Biochemist: The target is a fibronectin type III domain-containing protein from Methylococcales.

Target sequence: MQAKLLLTFDRLNEADFQTKAGTIISSLTDNTNFPEPWLPQLPTLAKISAAYDTYLEAYHAGLSGDNSKIALRNNARAVLTDYLKKIAPYLEIVAQDNAIILTSSGYNLRSDSAHSSSTDPLPAPSNMQVTHGIKKGSLNIRATPLQGAGSYELQTTQLDPSIEGNWEHQLTSLNSTHIVLEGLIPTKIYWLRLRGISRLGAGVWTEPVSIIID

Starting binder sequence: MNKLLSDESFMKMMAEFGETRRMFKDDPEFQKLLVEALQKMAEHPEEQEFLFELLKKEVAKRQ

In silico complex, binder last:
Amino acid sequence: MQAKLLLTFDRLNEADFQTKAGTIISSLTDNTNFPEPWLPQLPTLAKISAAYDTYLEAYHAGLSGDNSKIALRNNARAVLTDYLKKIAPYLEIVAQDNAIILTSSGYNLRSDSAHSSSTDPLPAPSNMQVTHGIKKGSLNIRATPLQGAGSYELQTTQLDPSIEGNWEHQLTSLNSTHIVLEGLIPTKIYWLRLRGISRLGAGVWTEPVSIIID
Amino acid sequence: MNKLLSDESFMKMMAEFGETRRMFKDDPEFQKLLVEALQKMAEHPEEQEFLFELLKKEVAKRQ
Repeated sequence: MQAKLLLTFDRLNEADFQTKAGTIISSLTDNTNFPEPWLPQLPTLAKISAAYDTYLEAYHAGLSGDNSKIALRNNARAVLTDYLKKIAPYLEIVAQDNAIILTSSGYNLRSDSAHSSSTDPLPAPSNMQVTHGIKKGSLNIRATPLQGAGSYELQTTQLDPSIEGNWEHQLTSLNSTHIVLEGLIPTKIYWLRLRGISRLGAGVWTEPVSIIID
Repeated sequence: MNKLLSDESFMKMMAEFGETRRMFKDDPEFQKLLVEALQKMAEHPEEQEFLFELLKKEVAKRQ
């Protein structure tokens, strides 16, 4: 699953548009996930901020109801909207499908549903460790908890781990820190992999780890 | 000397980057290459056309 930004700015009322655009500019300011310089064809953050200021000035002038001032507001909003849409593909690629990095931009994430929620996969759990369990044929598995995971899936194989079809589901755990797998065959070599699962989907697998079962 | 892509060509390049990202979603080394190419294009804007053509050749090798 690849992360995408929600770009439906045109449907927001003026207040929601002001809040969203302001949040994006604030979130991108000094954001080390998206350092400038960006591609030269993209507006700079300074240019986007200036367009936001121009829009706010035109918005306030249009509160009188003057049709020409409202038209200027609409044009300024369109300019700012175009800038926010133009940078979005760049932000999506630089974030490398990391939803945490991408949401740091202040944009909402797009979803396939009407709720507009993100479908980004979780990253692979880090620091996966496999040790022998107390019982014969058992393993203890632990990894650093993933933000946003509701559960974790553990798979094993005794066969070539590079072949996706060889992997067998073993269990789903609510935590990543105290996973116990039992019933493995002593003396055999097992490969293990772990991924987090959220309500938005299954995440990236860890690199396989091998162990000889006691 | 100016190798900076026109606005039309730039939009096509960004669309192709998005499609390439989707096409190779399960290849993390290639995903890093995409990001590196964008970073090099930002640092060396005069080389955008060259880097884009190089990336297209790398895509073709993997298809």

Structural biologist: Every structure here, and every rise, fall or standstill in binding, is computed rather than measured.

Biochemist: The first trial changes the binder's Phe10 to Asn and Arg22 to Asn, both in helix 1. Phe10 lies against the target's Leu39, Gln41 and Leu42, and Arg22 against its Gln2. Gain or loss?

Structural biologist: A predicted loss, with no reliable placement of the binder. Small, polar Asn probably covers the two leucines poorly, though either mutation could be responsible.

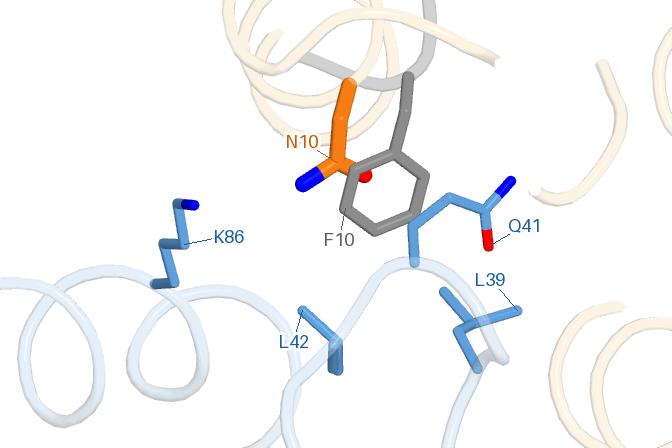
Phe10 to Asn near target Leu39, Gln41 and Leu42, with the old side chain gray, the new one orange and target residues blue. Only one of the repeated predictions is pictured each time, with dashes for its possible hydrogen bonds; the discussion ignores those that don't recur across predictions.

Biochemist: Next are Phe10 to Ser and, in helix 2, Val35 to Ile. Val35 touches the target's Gln96. Do they reduce affinity?

Structural biologist: Yes, predicted affinity drops, and the binding mode is uncertain. Ser gives up the greasy ring while Ile adds bulk, and their effects can't be separated.

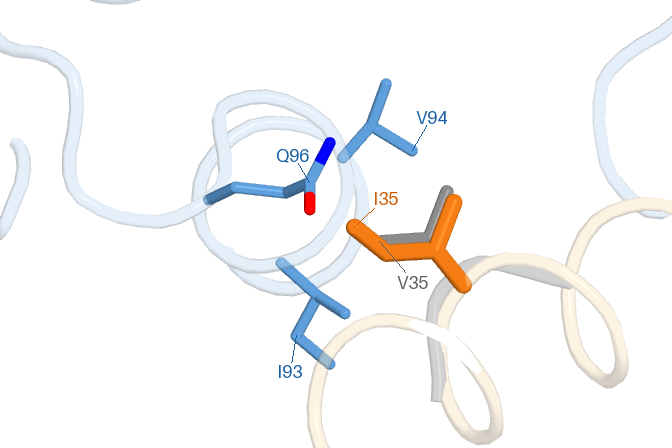
Val35 to Ile, overlaid on the baseline pose near target Ile93, Val94 and Gln96.

Biochemist: Would Phe10 to Met with Gln48 to Arg strengthen the grip? Gln48, in helix 3, hydrogen-bonds to the target's Gln41.

Structural biologist: No, the modelled grip weakens, again without a dependable pose. Met is hydrophobic but may not replace a flat ring, or Arg may spoil the hydrogen bond.

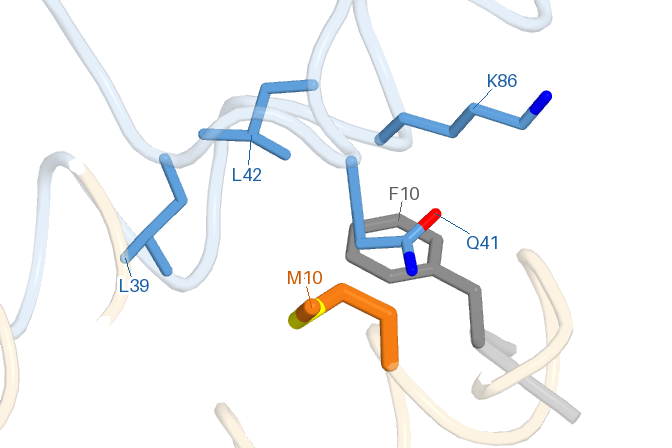
Phe10 to Met near target Leu39, Gln41 and Leu42.

Biochemist: Take Lys25 to Arg, in a loop, and Lys32 to Asp, in helix 2. The lysines only graze the target's Gln2 and Gln96, respectively. Is this a stronger binder?

Structural biologist: No, it's predicted to bind about as well. Asp32 hydrogen-bonds to Gln96, while Arg25 just brushes the target. These peripheral contacts seem to count for little.

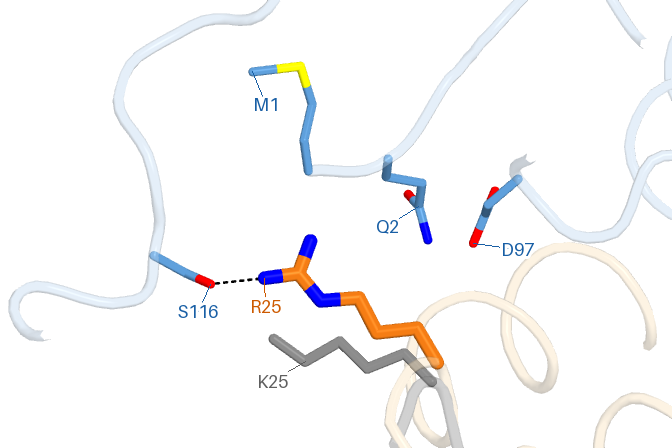
Lys25 to Arg near target Met1, Gln2 and Asp97.

Biochemist: How do you judge Arg22 to His with Leu38 to Phe? Arg22 touches the target's Gln2, and Leu38, in helix 2, rests on its Tyr90 and Ile93.

Structural biologist: Seemingly a wash in the prediction. His22 keeps Gln2, and Phe38 adds the target's Leu39. The binder shifts, and its Phe17 and Ala42 lose contacts as others form, so the changes may cancel.

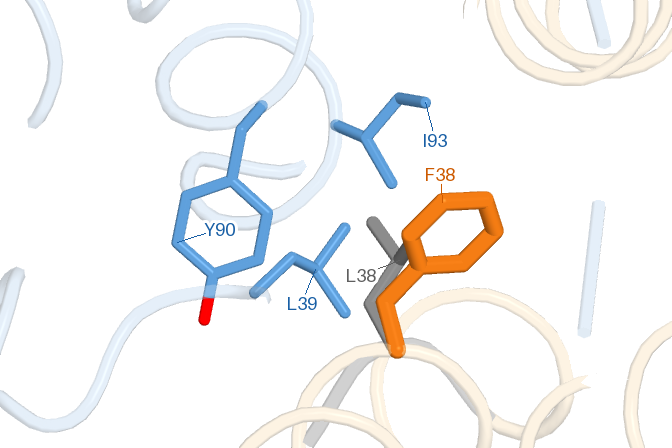
Leu38 to Phe near target Leu39, Tyr90 and Ile93.

Biochemist: The binder's Arg21, in helix 1, forms a salt bridge with the target's Asp97, a backbone hydrogen bond with Gln2, and packing contacts with Gln2, Glu92 and Ile93. Does Arg21 to Glu with Arg22 to Tyr lower affinity?

Structural biologist: No, computed affinity holds about level. Glu21 hardly reaches the target, but Tyr22 keeps Gln2, and the binder's Gln31 gains a hydrogen bond to Gln96. The salt bridge appears dispensable in this combination.

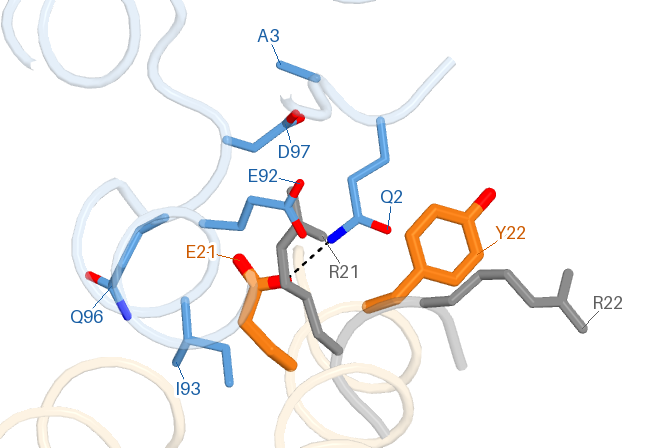
Arg21 to Glu and Arg22 to Tyr near target Gln2, Gln96 and Asp97.

Biochemist: Leu34, in helix 2, has no lasting target contact, while Gln48 bonds to the target's Gln41. Would Leu34 to Phe with Gln48 to Arg tighten the hold?

Structural biologist: No, the predicted hold loosens, and no trustworthy pose emerges. Both variants with Arg48 fare badly, which casts suspicion on it without isolating it.

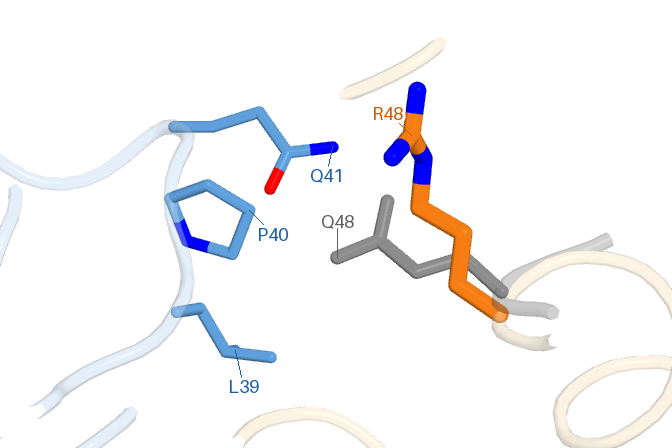
Gln48 to Arg, overlaid on the baseline pose near target Leu39, Pro40 and Gln41.

Biochemist: In helix 1, Phe17 packs against the target's Ile93, which Gly18 scarcely reaches. Do Phe17 to Met and Gly18 to Met make a stronger binder?

Structural biologist: Yes, stronger by prediction, and this becomes the baseline. Met17 only skims Ile93, but Met18 covers the target's Pro89, Glu92 and Ile93, and the binder's Leu34 also meets Ile93. Replacing glycine plausibly fills a gap and steadies the helix, though the mutations share the credit.

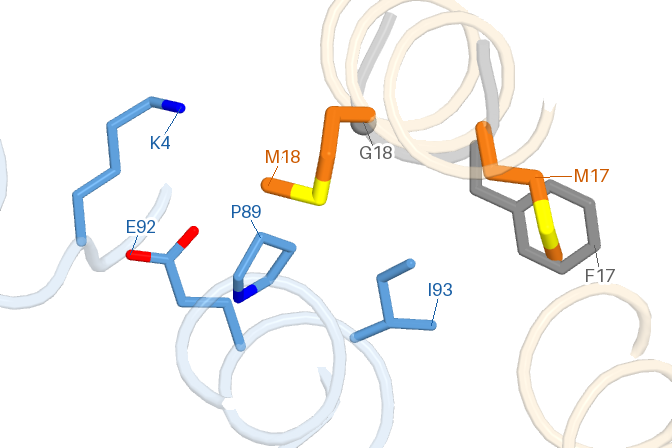
Phe17 to Met and Gly18 to Met near target Pro89, Glu92 and Ile93.

Biochemist: Now Arg21 to Leu with Gln31 to Ile. Arg21 has its polar links, now including the target's Ala3 backbone, and Gln31, in helix 2, brushes Gln2 and Gln96. Better or worse?

Structural biologist: Worse, as modelled. Both new residues touch Gln96, and Leu21 also Ile93, but the polar links vanish and the binder's Met18 leaves Pro89. Greasy groups may suit this polar edge poorly; the salt bridge alone is a doubtful explanation, given the Glu21 variant.

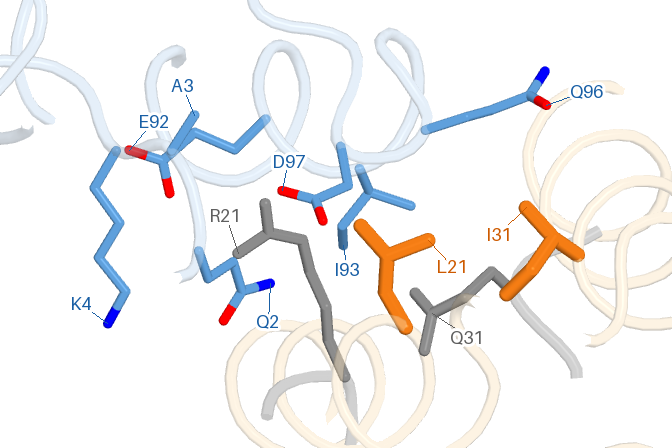
Arg21 to Leu and Gln31 to Ile near target Gln2, Ile93, Gln96 and Asp97.

Biochemist: Leu4, in the binder's opening loop, sits on the target's Pro40. Does Leu4 to Met cost affinity?

Structural biologist: No, it raises predicted affinity and is carried forward. Met4 stays on Pro40, and neighbouring Leu5 regains a backbone hydrogen bond to Gln41 that disappeared when Met17 and Met18 arrived. The flexible side chain may let the loop settle better.

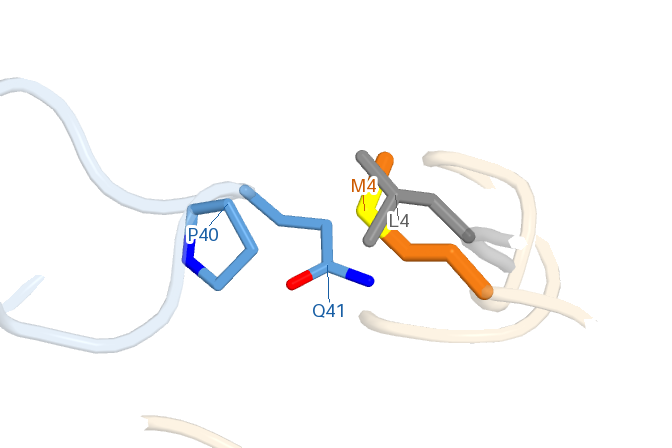
Leu4 to Met near target Pro40 and Gln41.

Biochemist: The binder's Met41, in helix 2, makes only glancing contact with the target's Leu39. Would Met41 to Ile improve the grip?

Structural biologist: No, the computed grip weakens, even though Ile41 packs against Leu39. The binder's Met14 trades Tyr90 for Leu39. The contacts don't clearly explain the loss; branched Ile may sit less comfortably in the helix.

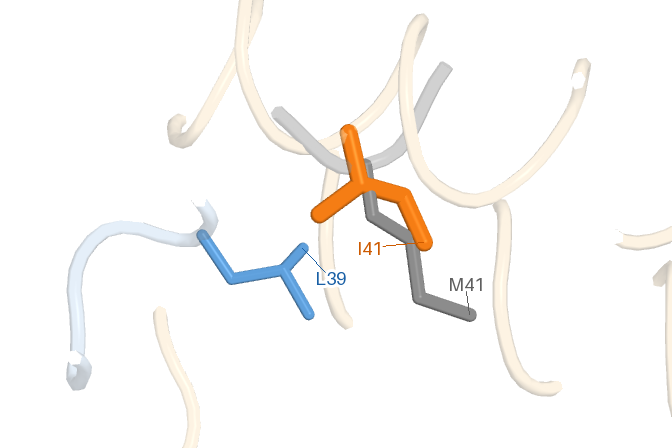
Met41 to Ile near target Leu39.

Biochemist: In this baseline, Val35 touches the target's Ile93 and Gln96. Is Val35 to Met a stronger binder?

Structural biologist: No, it's predicted to be far weaker. Met35 adds the target's Val94, but the binder's Arg21 loses Gln2 and Met18 loses Glu92. The longer side chain probably wedges the neighbouring surfaces apart.

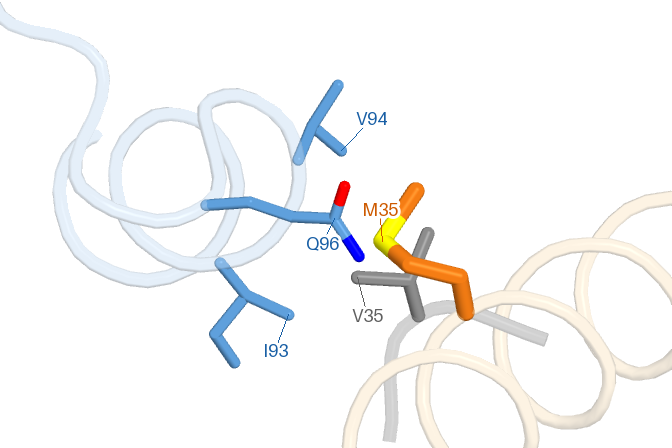
Val35 to Met near target Ile93, Val94 and Gln96.

Biochemist: And Val35 to Ala, at that same spot, with Leu54 to Lys? Leu54, in helix 3, has no regular target contact. Gain or loss?

Structural biologist: A large predicted gain, giving a new baseline. Ala35 touches Ile93, Val94 and Gln96, the binder's Lys32 settles on Gln96, and Arg21 bonds to the Ala3 backbone. A small residue likely lets helix 2 approach more closely, consistent with the Met35 result. Lys54 stays off the interface but could contribute indirectly.

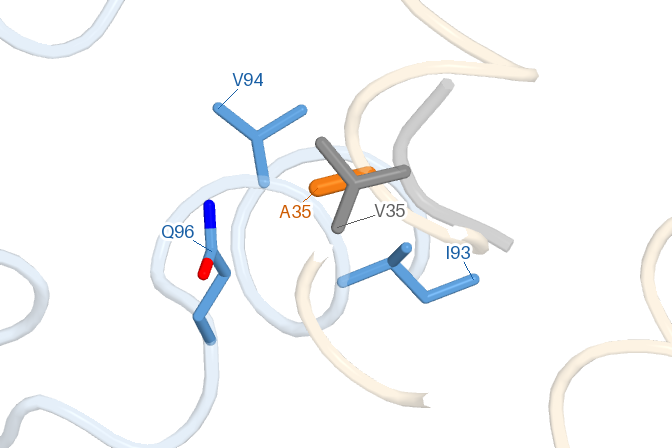
Val35 to Ala near target Ile93, Val94 and Gln96.

Biochemist: Gln39, in binder helix 2, lightly touches the target's Tyr90 and Val94. Does Gln39 to Lys reduce affinity?

Structural biologist: No, predicted affinity is essentially unchanged. Lys39 merely grazes Val94, so this position probably contributes little with either side chain.

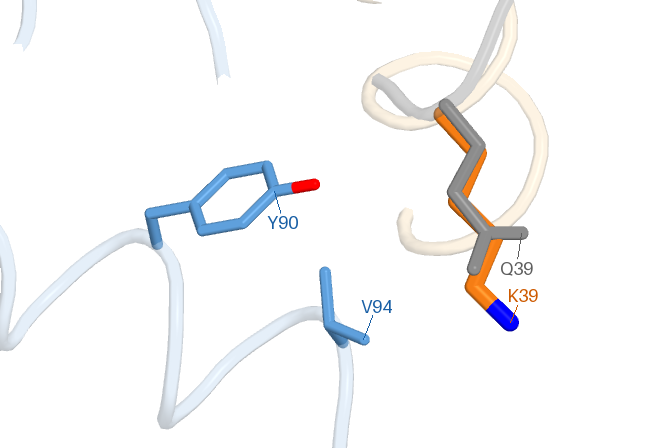
Gln39 to Lys near target Tyr90 and Val94.

Biochemist: Would Arg21 to Lys with Lys32 to Arg strengthen the hold? Arg21 engages the target's Gln2, Ala3, Glu92 and Asp97, and Lys32 leans on Gln96.

Structural biologist: No, modelled binding stays roughly where it is. Lys21 keeps the Gln2 hydrogen bond and the salt bridge, swapping Ala3 and Glu92 for Ile93, and Arg32 stays on Gln96. Both mutations preserve charge, which likely helps explain it.

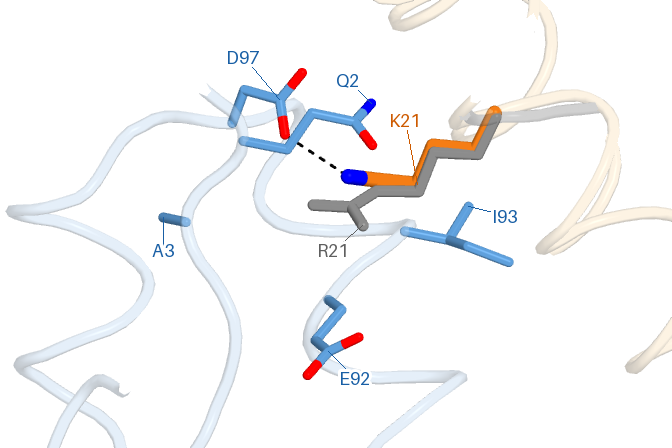
Arg21 to Lys near target Gln2, Ala3, Glu92, Ile93 and Asp97.

Biochemist: Phe10 still covers the target's Leu39, Gln41 and Leu42, and Gln48 bonds to Gln41. Do Phe10 to Lys and Gln48 to Glu bind more strongly?

Structural biologist: No, binding is predicted to be much weaker, with no credible pose. Putting charge against two leucines is probably costly, though Glu48 may share the blame.

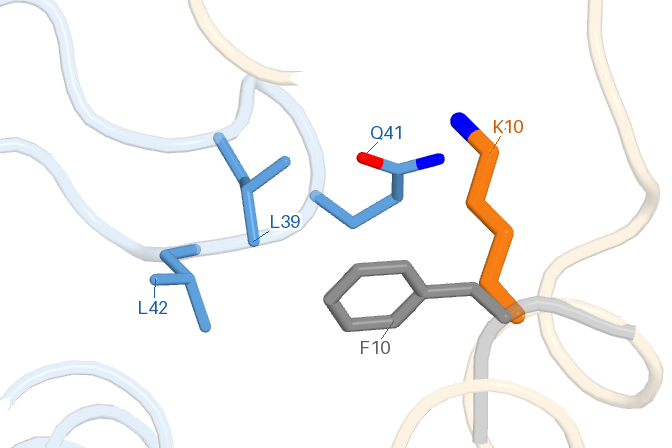
Phe10 to Lys, overlaid on the baseline pose near target Leu39, Gln41 and Leu42.

Biochemist: What about Arg21 to Lys alone, where Arg links the target's Gln2, Ala3 and Asp97? Gain or loss?

Structural biologist: Neither, according to the prediction. Lys21 again holds Gln2 and Asp97 and loses Ala3, suggesting that either positive side chain serves.

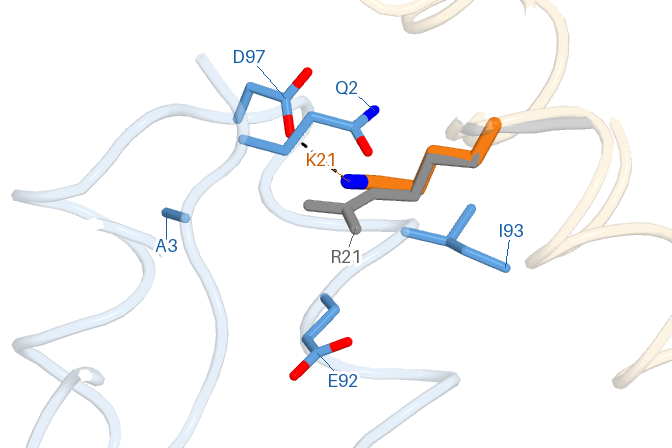
Arg21 to Lys near target Gln2, Ala3 and Asp97.

Biochemist: The binder's loop residue Pro45 rests on the target's Pro40, and Gln48 bonds to Gln41. Do Pro45 to Tyr and Gln48 to Met reduce affinity?

Structural biologist: Yes, predicted affinity falls sharply. Tyr45 keeps Pro40 and hydrogen-bonds to Gln41, but Met48 loses contact. The binder shifts, taking Met4 off Pro40 and breaking Leu5's bond to Gln41. Losing either proline's rigidity or glutamine's amide could unsettle this corner.

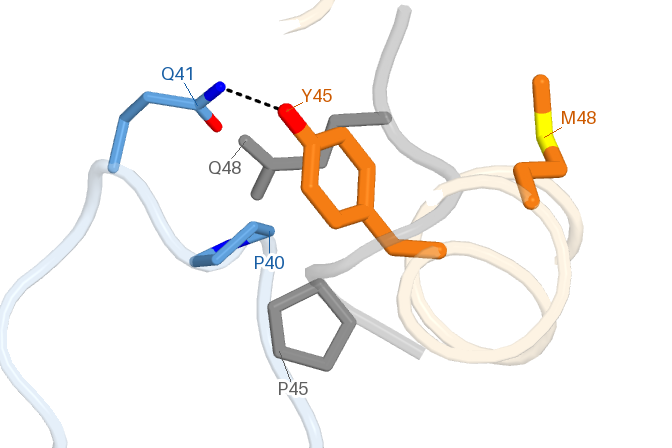
Pro45 to Tyr and Gln48 to Met near target Pro40 and Gln41.

Biochemist: Which design comes out best overall?

Structural biologist: The one carrying Leu4 to Met, Phe17 to Met, Gly18 to Met, Val35 to Ala and Leu54 to Lys. It has a confidently modelled interface and is predicted to bind far better than the start.

Final binder sequence: MNKMLSDESFMKMMAEMMETRRMFKDDPEFQKLLAEALQKMAEHPEEQEFLFEKLKKEVAKRQ

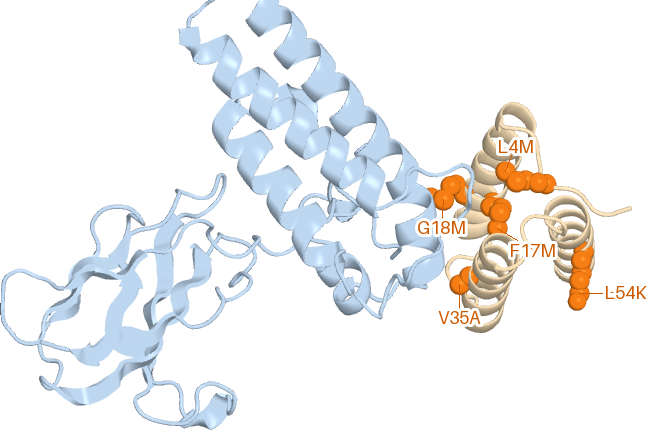
The final complex, with the target pale blue, the binder pale orange and the changed side chains as orange spheres.

Biochemist: So what does this target want from a binder?

Structural biologist: The predictions favor hydrophobic cover on two patches. On the target's loop from Trp38 to Leu42, the binder supplies Met4, Phe10, Ala42 and Pro45, while Gln48 and Leu5 hydrogen-bond to Gln41. Every variant replacing Phe10 or Gln48 fares worse, although neither is changed alone.

On the target's helix from Pro89 to Val94, they favor the binder's Met14, Met18, Leu34 and Leu38, with something small like Ala at 35. At the polar edge, Arg or Lys at binder position 21 pairs with the target's Asp97, while positions 22, 25, 32 and 39 appear tolerant.

They argue against bulk at 35, Ile at 41, greasy residues at 21 and 31 together, and disturbing the contacts around the target's Pro40 and Gln41.